Side-chain swaps in a minibinder against an actinomycete N-acetyltransferase

The target was an N-acetyltransferase from Actinomycetes, with the sequence: MNTTADPGALAPAREVPDAGGGVARLGVRRARLGALVDAYPAGAHDLELLVEGRPAPTELARTAAEALAADPRCRRIVFAVPEQDLDAIAWAEEAGFRYVVDVEVRAGAFSLMVVEPDWVLAQPHILEDIPLKE

The starting minibinder had the sequence: GRVYSAEEIEKIMKKVMKKKNIKSEYLGMSPNKLADIIRKNLEELKKMSDKTIKILSEKIRKKYGISVSSALFYQAFKILVRNVIKEIEKIENQ

The two are predicted to dock like this:
Amino acid sequence: MNTTADPGALAPAREVPDAGGGVARLGVRRARLGALVDAYPAGAHDLELLVEGRPAPTELARTAAEALAADPRCRRIVFAVPEQDLDAIAWAEEAGFRYVVDVEVRAGAFSLMVVEPDWVLAQPHILEDIPLKE
Amino acid sequence: GRVYSAEEIEKIMKKVMKKKNIKSEYLGMSPNKLADIIRKNLEELKKMSDKTIKILSEKIRKKYGISVSSALFYQAFKILVRNVIKEIEKIENQ
Repeated sequence: MNTTADPGALAPAREVPDAGGGVARLGVRRARLGALVDAYPAGAHDLELLVEGRPAPTELARTAAEALAADPRCRRIVFAVPEQDLDAIAWAEEAGFRYVVDVEVRAGAFSLMVVEPDWVLAQPHILEDIPLKE
Repeated sequence: GRVYSAEEIEKIMKKVMKKKNIKSEYLGMSPNKLADIIRKNLEELKKMSDKTIKILSEKIRKKYGISVSSALFYQAFKILVRNVIKEIEKIENQ
């Protein structure tokens, strides 16, 4: 996928080494302009990480950190991995993303992984205990 | 349904782990202990929603000190349980 030609893309795609040899590509776009628009209520400044290949988790983390630094209003970056793909979930977690929810869109079924900047994570949250009924 | 031994469940579980690419490090506990948990709770597990399995997976994670993240363990456990049950039902319908 050429993120430079993508109308939602924020910057030229970064080319990095792929785990299997060759080249992987990393980019970001506004989540509202991407395929996940029907999957969750994206904030106006939410970003979506786009990945071709399987770059190292450090490359995912660097791309996400740079995107968050460049857009102080962005509250989260969303990264969709194939549903039930445990290797992909583990890979995204190693990069600092956390699993949130499974979604189904026209393109398929995905697990949504999220990373948030420190200022979002530092904000107070109200946490409710949900009792186990079983 | 019939009663299964932990050894029988473990054999089915390992078959599912290979078929579904569930690495043992994503479960973070010994196969024989996990098989025993599944055996003891088999009929309840057949009835559980994804939400209930998520809650159960967190209880197991905390009880046994599993270091794997909450989300990764939940997903691995759910896939494992659902497919073990499918294999059992296939055996019982033959």

Every structure and binding outcome described here was computed rather than measured.

In the first round, Leu72Glu in the binder's fourth helix shifted predicted binding unfavorably. Leucine had rested against the target's Leu86, Ile89 and Ala90, whereas the variant could not be placed reliably. A charged carboxylate probably suited this nonpolar patch poorly, and the starting design remained the parent sequence.

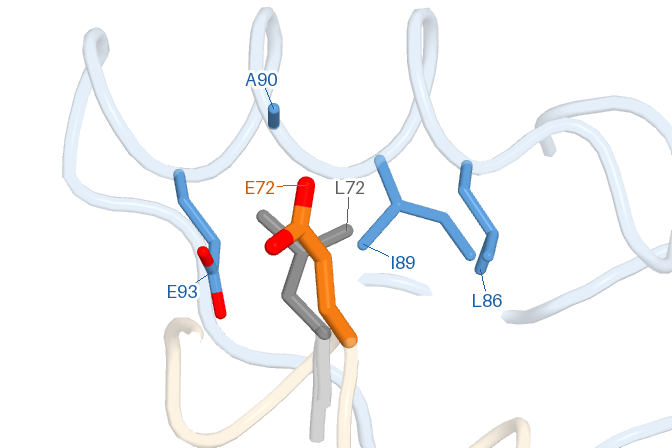
Leu72Glu, with the old side chain in gray, the new one in orange, and target Leu86, Ile89, Ala90 and Glu93 in blue. Throughout, dashed lines are the polar contacts of just the one model drawn; the text counts only contacts that most of the models share.

With Gln75Glu, in the same helix, the binder appeared in the model to bind less tightly. Glutamine had lain against target Ile89, and no dependable complex emerged with glutamate. Since the two are similar in shape, the added charge was the likely cause. The swap was dropped.

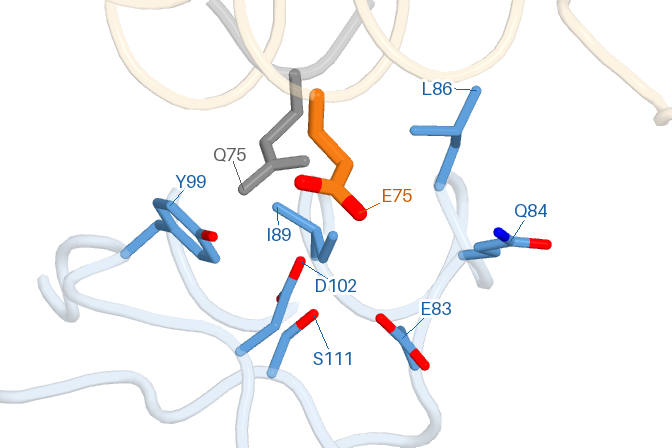
Gln75Glu beside target Ile89, Tyr99 and Asp102.

Versus the parent sequence, the Gln75Tyr variant was predicted to be the weaker binder and was also set aside. Its position on the target was uncertain, but an aromatic ring may have needed more room than glutamine beside target Ile89.

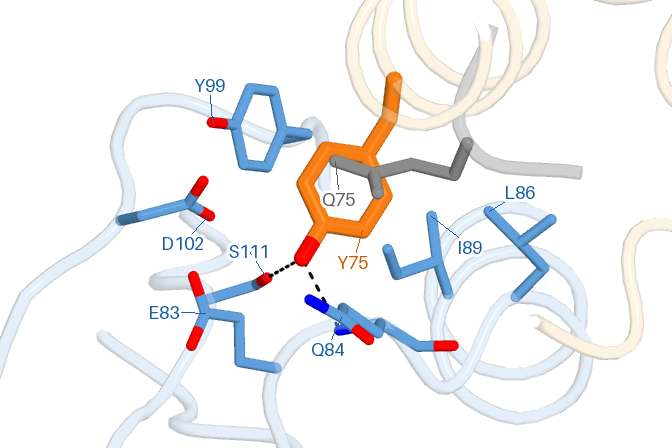
Gln75Tyr beside target Leu86, Ile89 and Tyr99.

When Lys54Arg was made in the third helix, binding was expected to be better. Lysine had made no lasting contact, but arginine lay against target Tyr99 and hydrogen-bonded to the backbone of target Val100. The binder also shifted, bringing its own Tyr74 against the same tyrosine. Arginine's flat guanidinium group can both cover a ring and donate hydrogen bonds, which plausibly explained the gain. Arg54 joined the parent sequence.

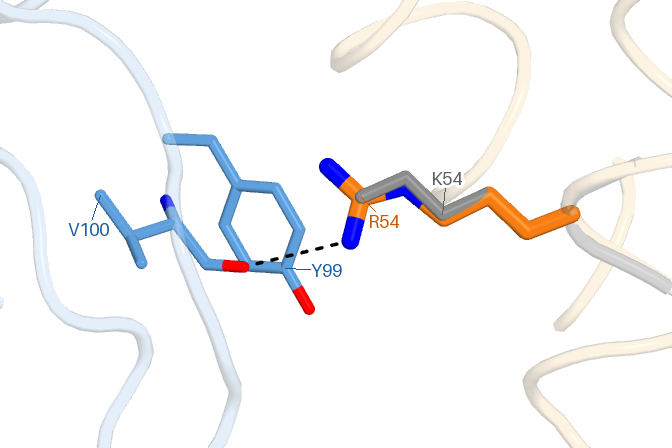
Lys54Arg with target Tyr99 and Val100, the old binder laid onto the new pose.

The next round concerned Glu44Arg in the second helix, which hurt predicted binding greatly and was discarded. Glutamate had no consistent partner on the target and the variant had no trustworthy placement, so the contacts did not explain the loss.

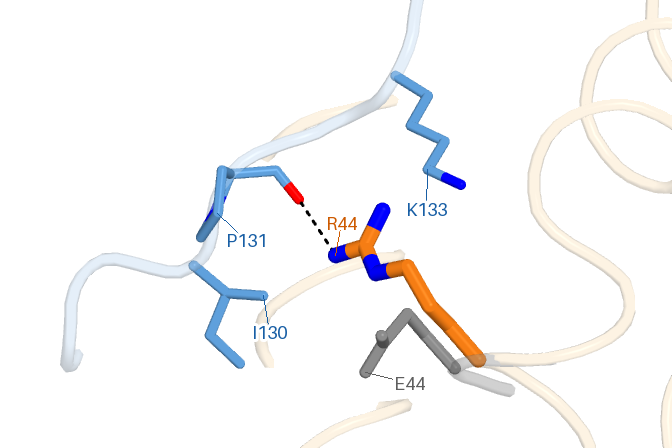
Glu44Arg with target Ile130, Pro131 and Lys133.

Leu72Trp, when placed in the parent sequence, shifted computed binding sharply for the worse. Leucine's fit against target Ile89 and Ala90 gave way to an ill-defined complex. Together with the glutamate result, this suggested a site needing moderate size as well as nonpolar character, and leucine stayed.

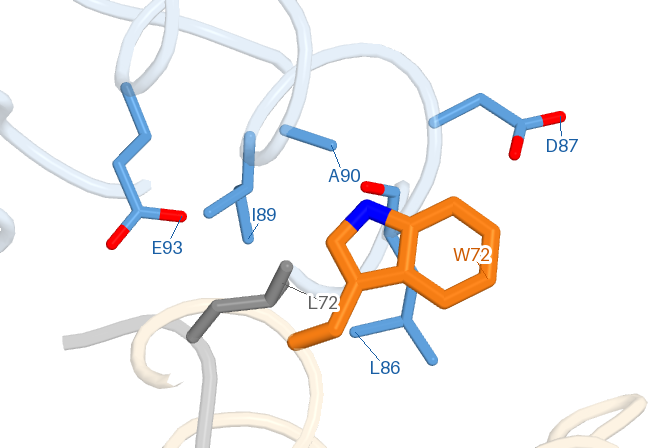
Leu72Trp among target Leu86, Ile89, Ala90 and Glu93.

With Arg54Leu, the binder was predicted to hold the target less tightly, and its orientation became uncertain. Leucine is shorter than arginine and its side chain cannot donate a hydrogen bond, so it probably could not reproduce the contacts with target Tyr99 and the Val100 backbone. Arginine was retained.

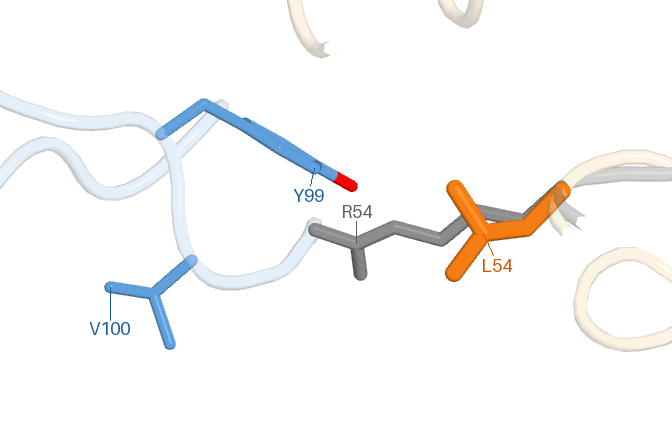
Arg54Leu with target Tyr99 and Val100, the variant laid onto the earlier design's pose.

Compared with the parent sequence, the Gln75Asn variant was modelled as the stronger binder and was carried forward. By this stage glutamine touched target Ile89 and Tyr99 and hydrogen-bonded to target Tyr99 and Asp102. Asparagine kept the packing but lost those hydrogen bonds, so the contacts alone did not account for the gain. A shorter neutral amide may simply have fitted more easily.

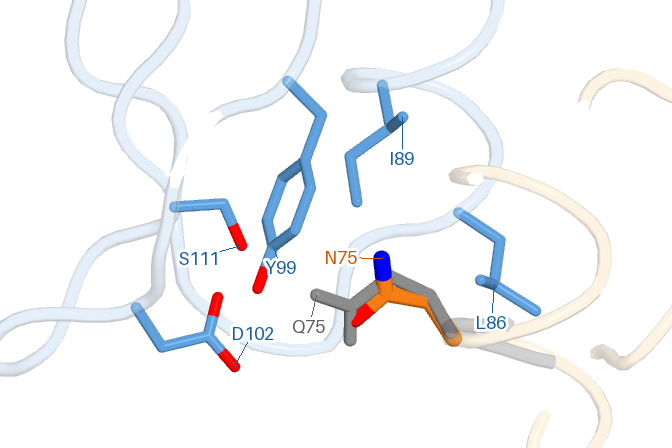
Gln75Asn beside target Ile89, Tyr99 and Asp102.

When Lys23Val was made in a binder loop, binding was expected to be far poorer. Lysine had formed a salt bridge with target Asp87, which a short, uncharged valine cannot make. That loss may explain why no convincing complex was found, and lysine was kept.

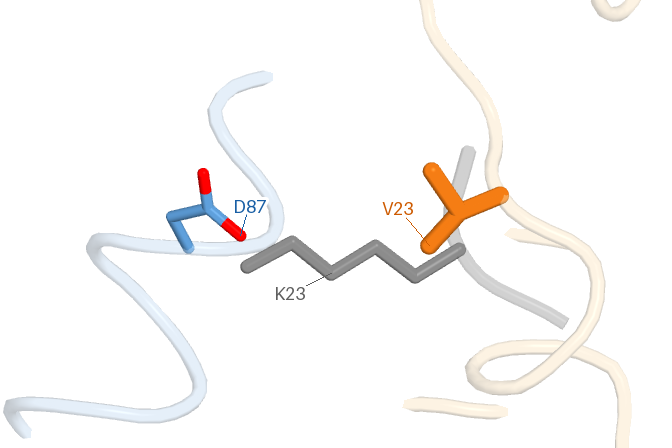
Lys23Val with target Asp87.

The following round turned to Leu72Arg, which badly hurt modelled binding and was not adopted. The variant had no reliable placement, probably because a long, charged side chain had replaced leucine against the target's nonpolar Leu86, Ile89 and Ala90.

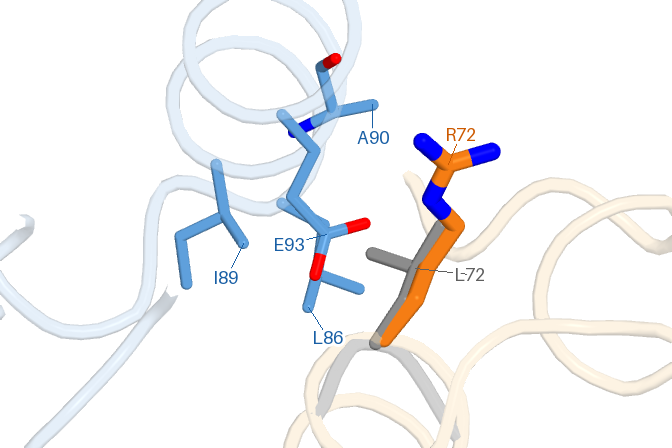
Leu72Arg with target Leu86, Ile89 and Ala90, the variant laid onto the earlier design's pose.

Ala71Ser, introduced into the fourth helix, moved predicted binding in an unfavorable direction. Alanine had sat against target Tyr99, while serine only grazed target Glu93, Arg98 and Tyr99. The binder shifted, its Lys40 and Asn41 gaining hydrogen bonds to the backbones of target Glu134 and Lys133, respectively, but these evidently did not compensate. The hydroxyl may have been hard to accommodate, and the swap was dropped.

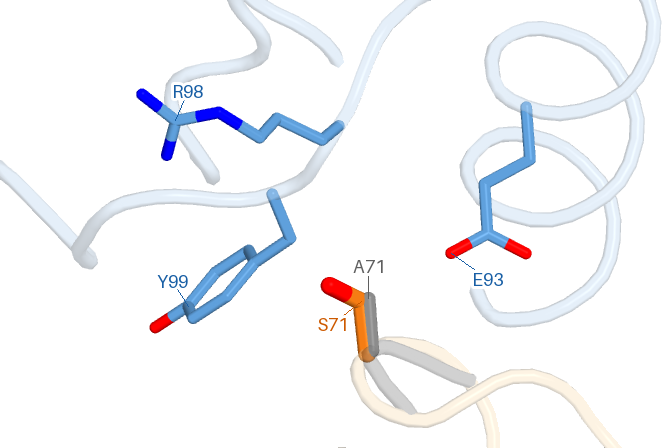
Ala71Ser with target Glu93, Arg98 and Tyr99, the old binder laid onto the new pose.

With Ala76Phe, also in the fourth helix, the binder appeared in the model to bind much less tightly. Alanine's methyl group had met target Leu86, and the variant found no settled arrangement. A phenyl ring probably crowded this close approach, and alanine stayed.

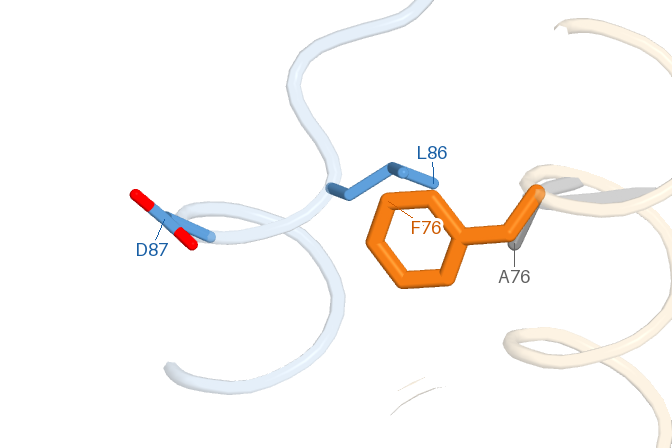
Ala76Phe with target Leu86 and Asp87, the variant laid onto the earlier design's pose.

Versus the parent sequence, a variant combining Thr52Glu and Ile79Leu was predicted to be the stronger binder, and both swaps were kept. Position 52, in the third helix, had no persistent target contact before or after. In the fourth helix, Leu79 touched target Gln84 and Leu86 as isoleucine had. The contacts thus offered no explanation, and neither swap could be credited alone.

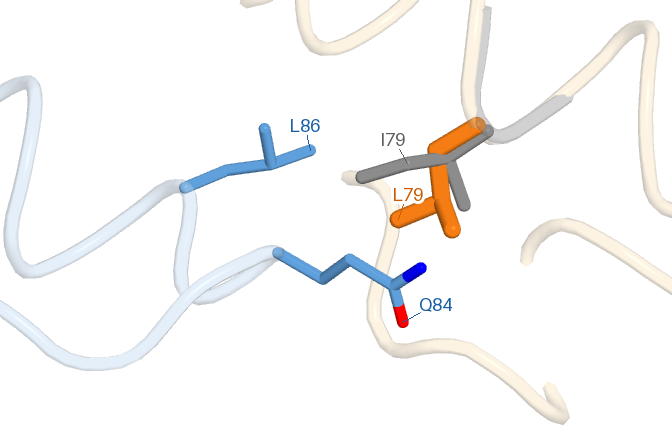
Ile79Leu with target Gln84 and Leu86.

When Ala76Glu was made, binding was expected to be much poorer. Alanine's contact with target Leu86 gave way to an uncertain complex, plausibly because glutamate brought both bulk and charge against a hydrocarbon side chain. The parent sequence was unchanged.

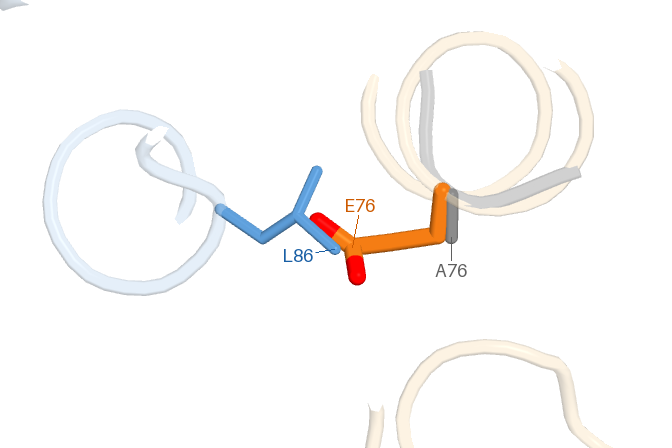
Ala76Glu with target Leu86, the variant laid onto the earlier design's pose.

Another round paired the loop swaps Tyr26Leu and Ser69Tyr, which together hurt computed binding severely and were discarded. Binder Tyr26 had covered target Leu86, Asp87 and Ala90 and hydrogen-bonded to Asp87, while binder Ser69 had hydrogen-bonded to target Glu93. The variant could not be positioned with confidence. Lost hydrogen bonds or added bulk at position 69 could have contributed, but the effects were inseparable.

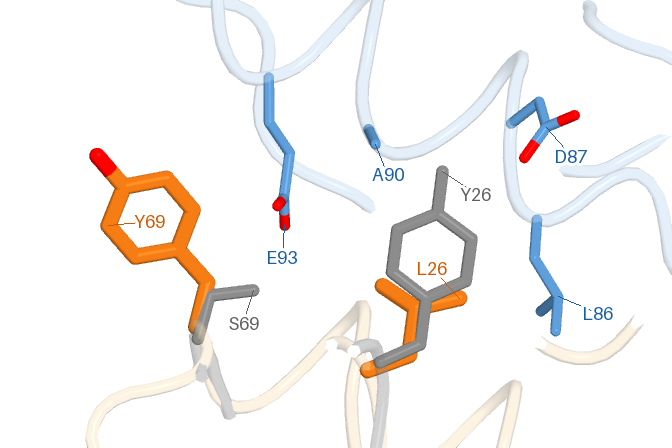
Tyr26Leu and Ser69Tyr with target Leu86, Asp87, Ala90 and Glu93, the variant laid onto the earlier design's pose.

Ala76Asp, when placed in the parent sequence, caused a large unfavorable shift in predicted binding and left the complex poorly defined. Although shorter than glutamate, aspartate is still charged and larger than alanine. The space against target Leu86 seemed to admit little more than a methyl group, and alanine again remained.

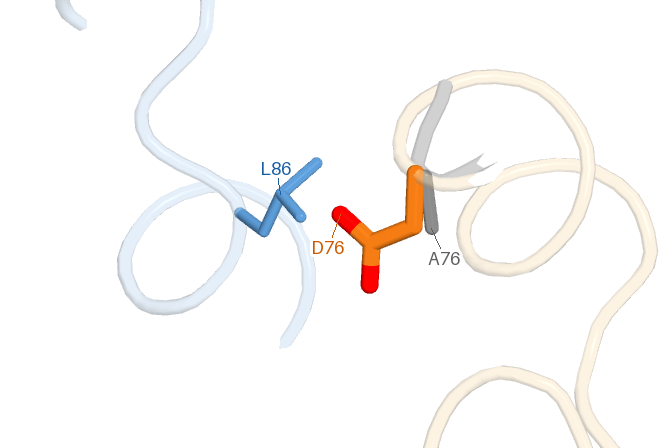
Ala76Asp with target Leu86, the variant laid onto the earlier design's pose.

With Ala71Gly, the binder was predicted to bind far more tightly, and the swap entered the parent sequence. Alanine had pressed against target Tyr99, whereas glycine only brushed that residue and target Glu93. Lighter contact did not itself explain the gain. Given the loss with the larger serine, however, removing the methyl group may have relieved crowding.

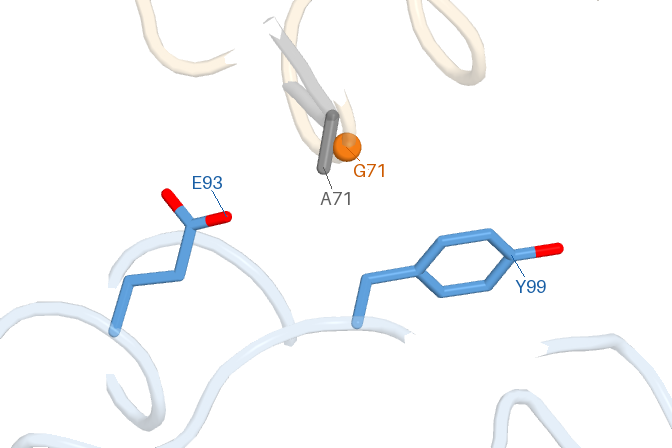
Ala71Gly with target Glu93 and Tyr99.

Against the parent sequence, the Asn75His variant was modelled as much the weaker binder and was rejected. Histidine touched target Ile89 and Tyr99 just as asparagine had, leaving the loss unexplained by contacts. As with tyrosine earlier, a ring may have been too bulky here.

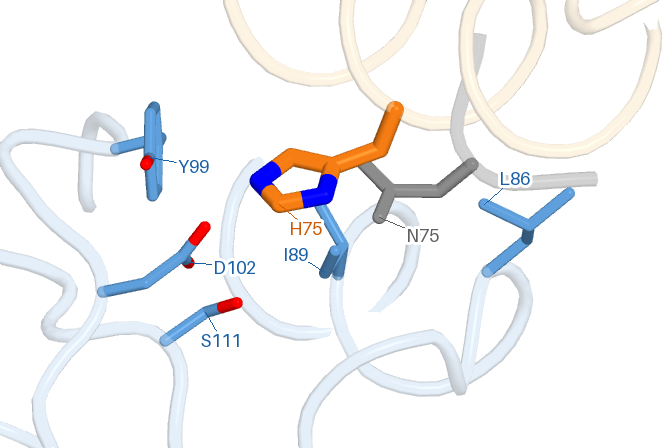
Asn75His beside target Ile89, Tyr99 and Asp102.

The best design overall carried Thr52Glu, Lys54Arg, Ala71Gly, Gln75Asn and Ile79Leu. It had a confidently modelled interface and was predicted to bind far better than the starting design. Its sequence was: GRVYSAEEIEKIMKKVMKKKNIKSEYLGMSPNKLADIIRKNLEELKKMSDKEIRILSEKIRKKYGISVSSGLFYNAFKLLVRNVIKEIEKIENQ

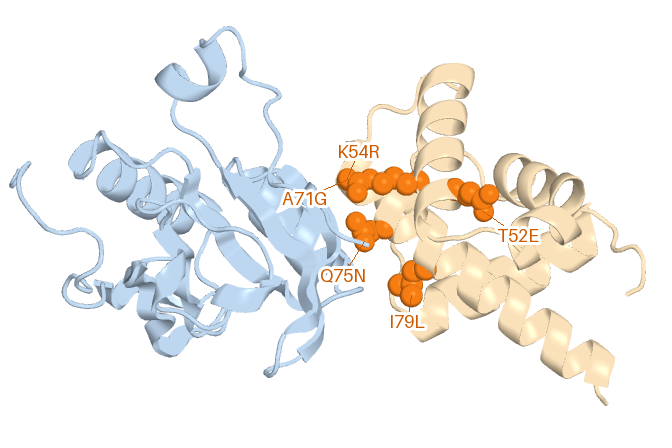
The whole final complex, with the target in pale blue, the binder in pale orange and the side chains that differ from the start as orange spheres.

The predictions favored a binder that covered the target's Leu86, Ile89 and Ala90 with closely fitting, largely nonpolar side chains, supplied here by Ile22, Tyr26, Leu72, Ala76 and Leu79. Acidic residues around that patch took polar or positive partners. Binder Asn21, Lys23 and Tyr26 engaged target Asp87, binder Ser69 hydrogen-bonded to target Glu93, and binder Lys78 formed a salt bridge with target Asp102, although of these only Lys23 was tested alone.

Around target Tyr99, where binder Tyr74 also lay, the predictions favored arginine at binder position 54, glycine at 71 and a short neutral amide at 75. They disfavored charge or bulk at 72 and 76, rings or a carboxylate at 75, serine at 71, and nonpolar replacements for Lys23 or Arg54. The paired swaps at 26 and 69 were also disfavored, as was Glu44Arg, which showed that a position with no evident target contact could still matter greatly to predicted binding.